Swaps in a minibinder against a Thermoplasma phosphatase

The target was the probable D-glycero-D-manno-heptose-1,7-bisphosphate 7-phosphatase from Thermoplasma volcanium.

Target sequence: MKTLFIDRDGTINKDCPYCHNPSDLFIYPDAVDLLQRYQDDGFRIIIVTNQSGIGRGYFTESQFKEFSDFMNDKLKENGIVISAIYYCPHKPEDSCNCRKPETGLFSEVLEDYKVDIPSSIVVGDRNEIDGEFARRIKLPFRLLRH

Starting binder: RFESREELEEALRIIERYWRLYTEEQLRAYFRYLAEQIGDSEEDRRLLEEVEREVMAEARRYARQ

Predicted complex (target, then binder):
Amino acid sequence: MKTLFIDRDGTINKDCPYCHNPSDLFIYPDAVDLLQRYQDDGFRIIIVTNQSGIGRGYFTESQFKEFSDFMNDKLKENGIVISAIYYCPHKPEDSCNCRKPETGLFSEVLEDYKVDIPSSIVVGDRNEIDGEFARRIKLPFRLLRH
Amino acid sequence: RFESREELEEALRIIERYWRLYTEEQLRAYFRYLAEQIGDSEEDRRLLEEVEREVMAEARRYARQ
């Protein structure tokens, strides 16, 4: 299935460093439109996000999941389905294999999903992180800035 | 700032479709933001004001449910 790999903070929702309360959620209107257009064109939507606030102790994995569920539920009420969220909880200093632009999260997706790689795309708001991630996994990249 | 009326029309079409994602406060803030993007065009301001009235009325009715 063709897949949209999309960053979360700064791409779908307004970036608020280490925010995790549902009341802090603002989903960009142009991001919503982009998600709907890709879904209508037959794409599965998968979020791939760096969440160093977990590793730094600013919020828990449970708080991250609660915020993510709230966002996904709001999108679903409006006909937009997020199939999965893959995230890296580590600090940059941890030198893990899953913090973008490292490709570990993409490898995890491939273990769980049959992806039509030639028809798939990466969307994000940072060339040096999301664009480089796309380059390493050999997918096209679309920049979405706010 | 919008470079064309088409950009404004697209932004309005999006918010008309997806206003349920937002609180009344967020919608008011977003319409204020849109007004800042259109500059001095009276025609664009009338279009924005018309759509804003419609969306805010729907949002208020929805909030009472």
């Amino acid at each position: 299935m063709k897949t949209l790999f999309i960053d979360r903070d700064g791409t779908i929702n307004k970036d608020c460093p280490y925010c995790h309360n549902p009341s802090d959620l603002f989903i960009y209107p142009d991001a919503v439109d982009l998600l709907q257009r890709y879904q209508d064109d037959g794409f599965r939507i998968i979020i791939v996000t760096n969440q160093s606030g977990i590793g730094r102790g600013y919020f828990t994995e449970s708080q991250f999941k609660e915020f993510s569920d709230f966002m996904n539920d709001k999108l679903k009420e409006n006909g937009i389905v997020i199939s999965a969220i893959y995230y890296c909880p580590h600090k940059p200093e941890d030198s893990c294999n899953c913090r973008k632009p490292e490709t570990g999260l993409f490898s995890e997706v491939l273990e769980d999903y049959k992806v039509d790689i030639p028809s798939s795309i990466v969307v994000g708001d940072r060339n040096e992180i999301d664009g480089e991630f796309a380059r390493r996994i050999k997918l096209p990249f679309r920049l979405l800035r706010h | 700032r919008f470079e064309s009326r088409e950009e404004l029309e697209e932004a309005l079409r999006i918010i008309e479709r997806y206003w349920r994602l937002y609180t009344e406060e967020q919608l008011r803030a977003y319409f204020r933001y849109l007004a800042e993007q259109i500059g001095d065009s009276e025609e664009d301001r009338r279009l924005l004001e018309e759509v804003e009235r419609e969306v805010m009325a729907e949002a208020r009715r929805y909030a009472r449910q």

All structures and outcomes described here were predicted by a model, and none was measured.

The first candidate combined R17K and R20K in binder helix 1 with E50R in helix 3. R17 had rested against target Q36, R20 had grazed target K74 and N78, and E50 had no lasting contact. The variant looked like a better binder than the starting design in the prediction, and became the current lead. Both lysines only brushed those same partners and R50 stayed clear, so the contacts did not explain the gain.

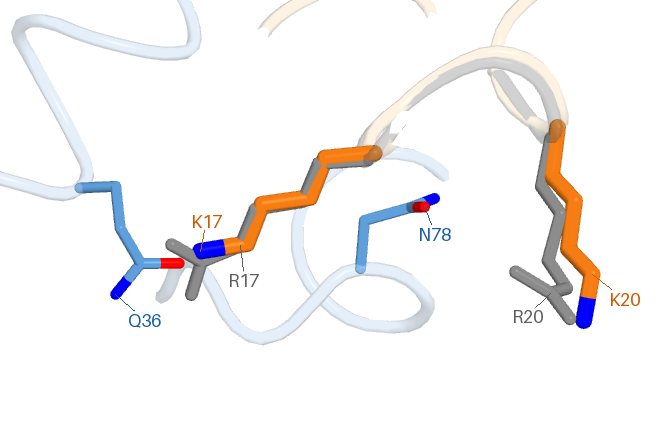
R20K and R17K near target Q36 and N78, with old side chains gray, new ones orange and target residues blue. These views use one predicted model apiece and draw its polar contacts as dashes; the text follows the consensus of the predictions, so the two can differ.

Next came I15V, W19V and L21M in helix 1, with E25A in helix 2. L21 had sat against target V32, K74 and N78, I15 had skimmed target P29, and the others lay off the interface. Predicted binding was on par with the current lead, which stayed. M21 kept target V32 and N78, while binder K17 and Y18 made polar contacts with target D33. Gains and losses may have cancelled.

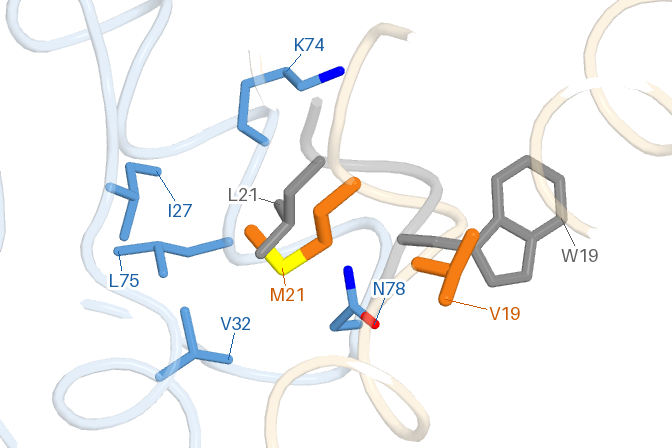
L21M and W19V, with target V32, K74 and N78.

I14R, K20R, Y22F and Q26N were tried together. I14 had covered target P29 and D33, and K20 had grazed target K74 and N78. Y22, in the loop after helix 1, had lain against target F26, I27 and P29, hydrogen-bonding to the I27 backbone. Q26, in helix 2, had touched target F26 and bonded to the target's L25 backbone. The predicted result was a large loss of binding, and the binder could not be placed reliably. Removing the tyrosine hydroxyl, shortening the glutamine or putting charge at a packing position could each have been responsible.

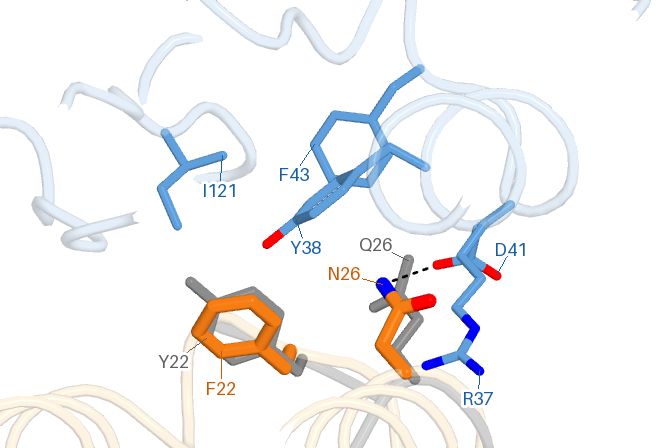
Y22F and Q26N, with the old binder overlaid on the new pose, near target R37, Y38 and F43.

W19H, A35G and E52R changed one residue per helix, none in steady contact with the target. This variant was modelled as a worse binder than the current lead. The new residues stayed clear too, though binder Y30 replaced Q26 against target F26 and binder I15 settled on target P29. Glycine may have loosened helix 2, but that swap was not isolated.

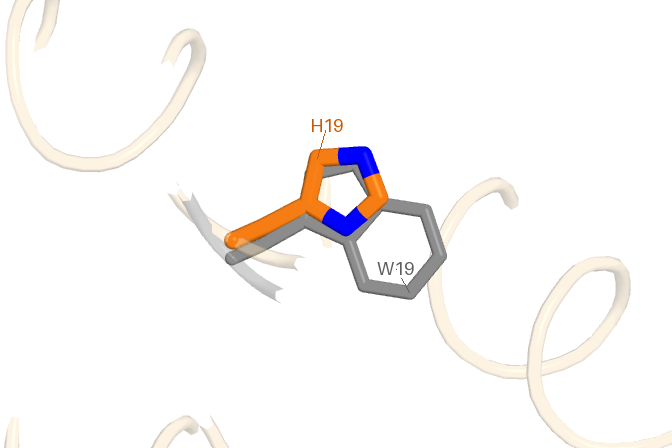
W19H, with no target residue close enough to draw.

R5E, R32E and A63K likewise altered one residue per helix, all away from the target. Computed binding was worse than that of the current lead. No contact changed to explain it, although the added negative charge might have been unwelcome at a site bearing target D30 and D33.

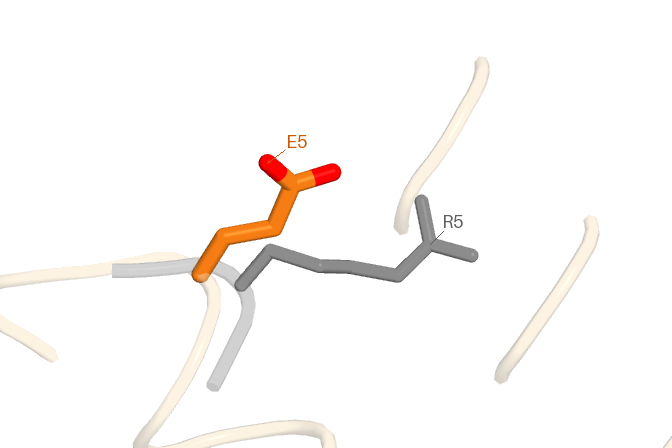
R5E, with no target residue in drawing range.

Another candidate carried E16R, K20R and A63K. Of the old residues, only K20 had reached the target, lightly, at K74 and N78. The swaps were predicted to leave binding essentially unchanged. R20 made the same glancing contacts, suggesting that either basic residue could serve at this edge.

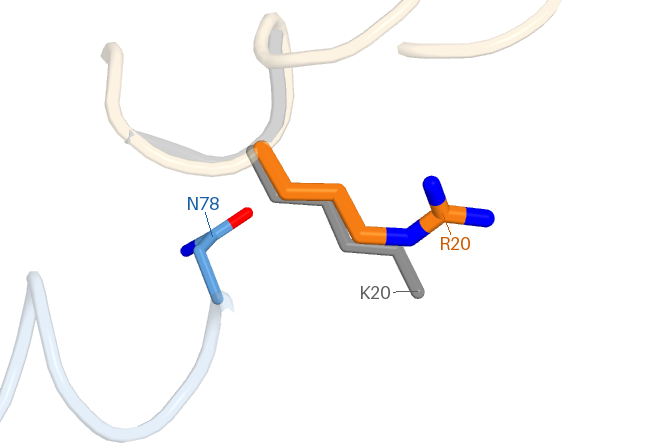
K20R beside target N78.

E10D, K17N, Q26M and Y30N spanned the first two helices. E10 had formed a salt bridge with target R37 while close to the like charge of target D33, and K17 had brushed target Q36. Q26 had held target L25 and F26, and Y30 had leaned on target P29. The variant looked like a far worse binder in the model, with no dependable pose. Losing the glutamine's hydrogen bond, the aromatic ring or the glutamate's reach could all have contributed.

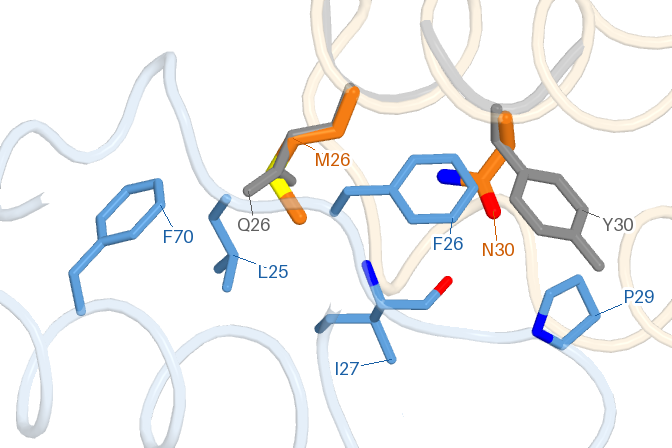
Q26M and Y30N, with the old binder overlaid on the new pose, near target L25, F26 and P29.

E10W, alone, replaced the helix 1 glutamate beside target D33 and R37. Predicted binding was worse than that of the current lead. The tryptophan lay against both residues, while binder Y18 gained target I80 and binder Y22 lost target P29. Extra packing and relief from repulsion apparently did not repay the lost salt bridge.

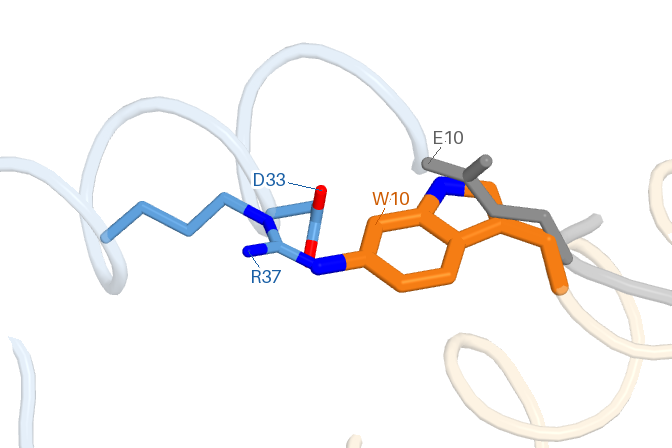
E10W beside target D33 and R37.

I15A and L21M were combined with D44M and R64A, two helix 3 positions off the interface. I15 had grazed target P29, and L21 had contacted target V32, K74 and N78. The expected result was a slight loss of binding. M21 added target I27 and L75 to the leucine's partners, while A15 lost touch. The broader methionine contact may have been offset by the accompanying swaps.

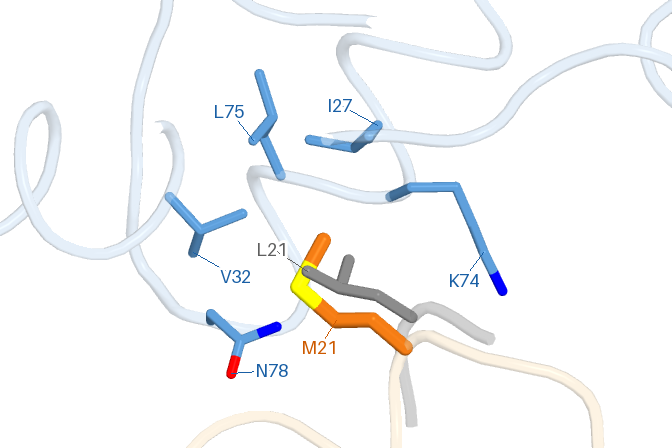
L21M among target I27, V32, K74, L75 and N78.

The following candidate made E10W, I14L, K20N and Y22W. E10 had paired with target R37, I14 had covered target P29 and D33, K20 had skimmed target K74 and N78, and Y22 had gripped the target loop around I27. It was predicted to be a far worse binder, and its placement was uncertain. E10W had already hurt alone, and reshaping positions 14 and 22 plausibly compounded that.

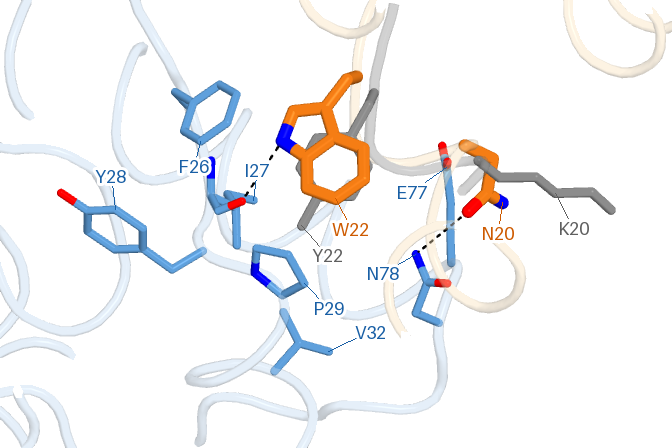
Y22W and K20N, with target F26, I27, P29 and N78.

Q26E put a charge on the helix 2 residue that had touched target F26 and bonded to the target's L25 backbone. Modelled binding was on par with the current lead. E26 kept the packing but lost the bond, and binder L21 slipped off target V32 and N78. New contacts from binder I14, I15 and Y18 may have compensated.

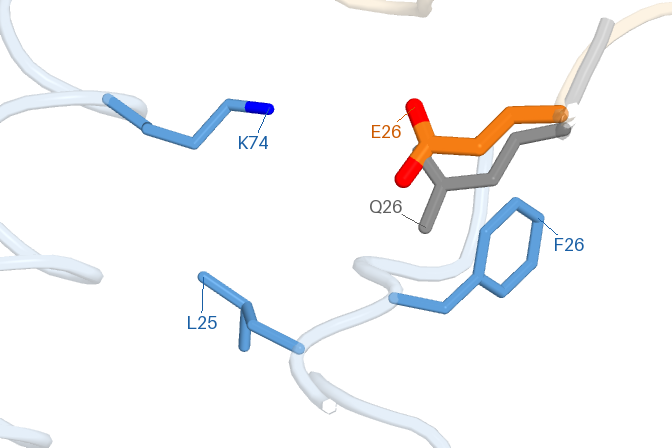
Q26E beside target L25, F26 and K74.

I15A and L21M returned with A29G in helix 2 and S41D in a loop. I15 had brushed target P29, L21 had met target V32, K74 and N78, and the others had no steady partner. No real change in binding was predicted. M21 retained target V32 and N78 and made a backbone hydrogen bond with target K74. However, A15 lost contact and binder Y22 stopped packing against target I27, perhaps evening things out.

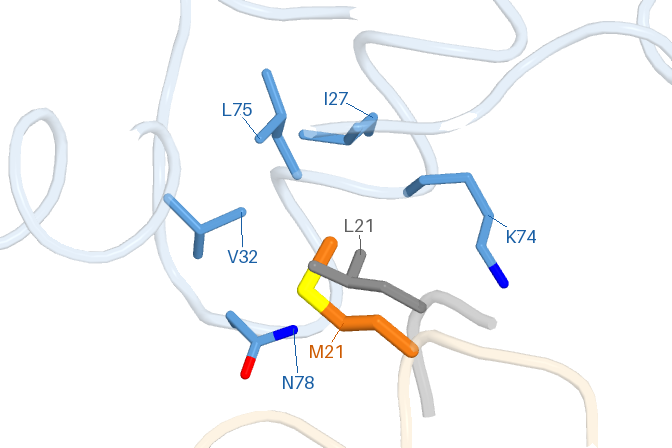
L21M with target V32, K74 and N78.

L21M was then tried alone, replacing the leucine against target V32, K74 and N78. The variant looked like a better binder in the prediction and became the current lead. M21 rested on target V32 and N78, while binder I14 gained target D30 and binder I15 closed onto target P29. The flexible, unbranched methionine probably let helix 1 seat more snugly, a benefit that its earlier companions seem to have masked.

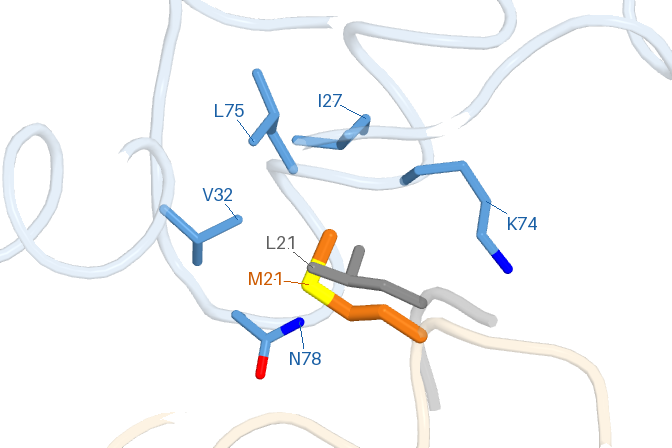
L21M near target I27, V32, L75 and N78.

W19K, Q37R, M56L and R61A, spread over the three helices, replaced residues without lasting target contacts. Computed binding was worse than that of the current lead. The binder's new R37 hydrogen-bonded to the backbone of target H146, and binder Y33 moved against that histidine. Those contacts did not explain the loss, but replacing W19 or M56 might have disturbed the binder's own packing.

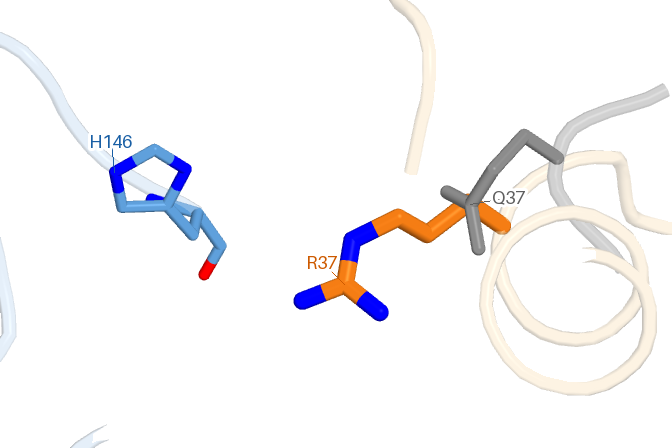
Binder Q37R beside target H146.

Y33M removed a helix 2 ring that had just reached target H146. Binding was predicted to stay about the same, and the swap was not kept. M33 merely grazed target Y28, so the position appeared to contribute little.

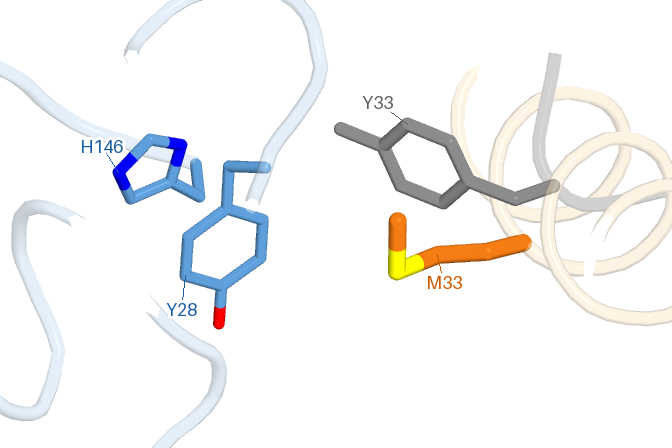
Y33M with target Y28 and H146.

Q26E, Y33M and Q37R all fell in helix 2. Q26 had held target L25 and F26, Y33 had skimmed target H146, and Q37 had no steady partner. The modelled variant looked neither better nor worse than the current lead. E26 formed a salt bridge with target K74, and the other two made only faint contacts. Binder E10 lost its bridge to target R37, so one ion pair may have been traded for another.

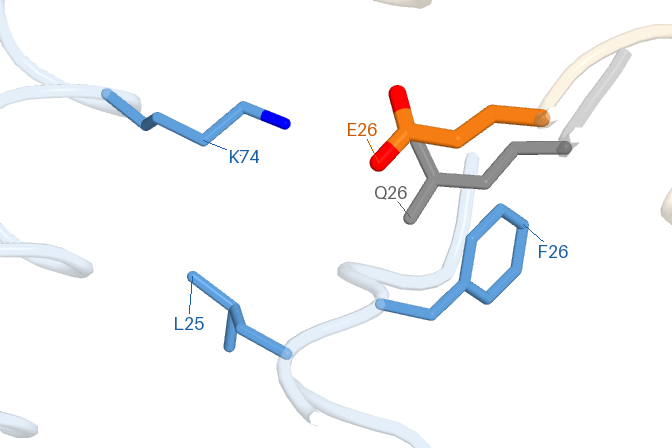
Q26E near target L25, F26 and K74.

A11L in helix 1 was joined by Y33M, Q37R and R61A. Among the old residues, only Y33 had grazed the target, at H146. Predicted binding was slightly better, and this candidate became the current lead. L11 reached target D30, while the other three made no steady contact. The longer leucine plausibly extended the packing face of helix 1, though it was never tested alone.

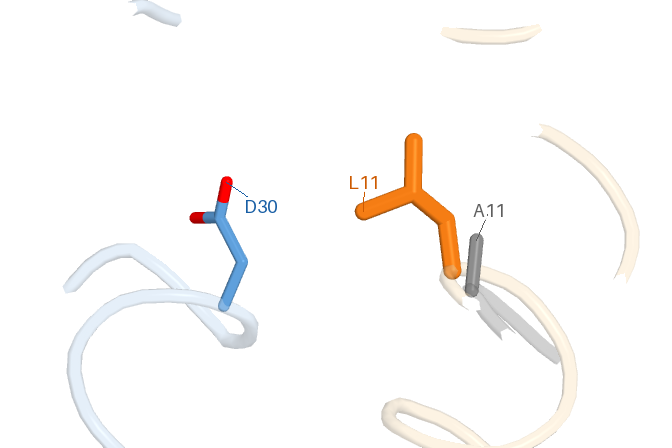
A11L beside target D30.

Q26E was next paired with V55I and M56L in helix 3. Only Q26 had engaged the target, at L25 and F26. The expected result was no appreciable change in binding. E26 kept target F26 and bridged to target K74, while binder M21 gained packing and binder Y18 lost target N78. The salt bridge again seemed to offer no net advantage over the backbone bond.

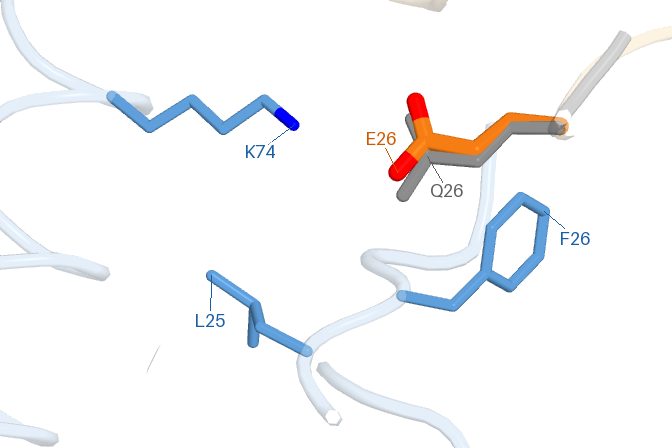
Q26E with target F26 and K74.

I15A, Q26E and A29G followed. I15 had rested on target P29, Q26 had held target L25 and F26, and A29 had stayed off the interface. The variant looked about equal to the current lead in predicted binding. A15 lost contact and E26 kept only target F26. Binder Y18 exchanged target N78 for a hydrogen bond to target D33, which may have cushioned those losses.

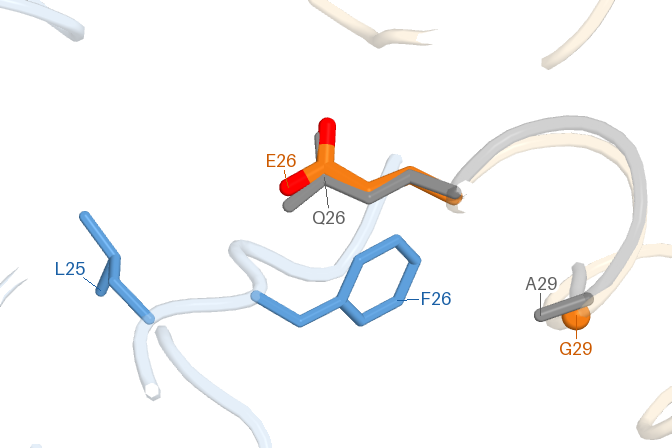
Q26E and A29G, with target L25 and F26.

The best design overall therefore carried A11L, R17K, R20K, L21M, Y33M, Q37R, E50R and R61A. It was predicted to bind far better than the starting design, with a confidently modelled interface.

Final binder: RFESREELEELLRIIEKYWKMYTEEQLRAYFRMLAERIGDSEEDRRLLERVEREVMAEARAYARQ

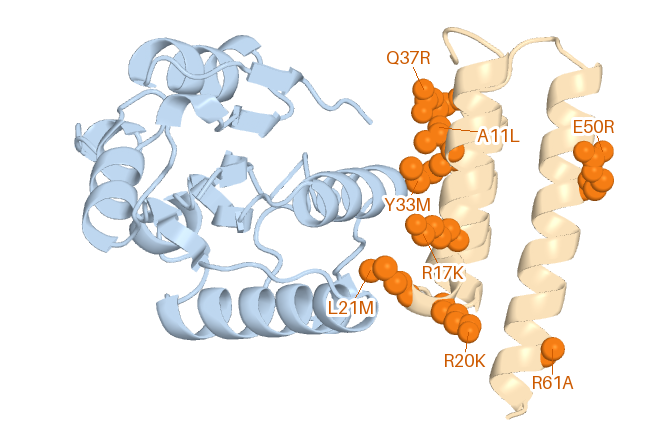
The final complex, with the target pale blue, the binder pale orange and side chains that differ from the start shown as orange spheres.

Against this target, the predictions favored an aliphatic face on helix 1, with binder L11, I14 and I15 covering target P29, D30 and D33. Beside it, target V32 and N78 accommodated the ring of binder Y18 and suited methionine better than leucine at binder position 21. The target loop from L25 to P29 took aromatic packing from binder Y22 and Y30, and hydrogen bonds to its backbone from binder Y22 and Q26, although glutamate was tolerated at 26. At binder position 10, glutamate paired with target R37 did better than tryptophan.

The predictions most strongly disfavored changing several of these interface residues at once. Some combinations away from the interface also lowered predicted binding, including one that added negative charge, and designs that reached target H146 or formed a salt bridge with target K74 showed no net gain.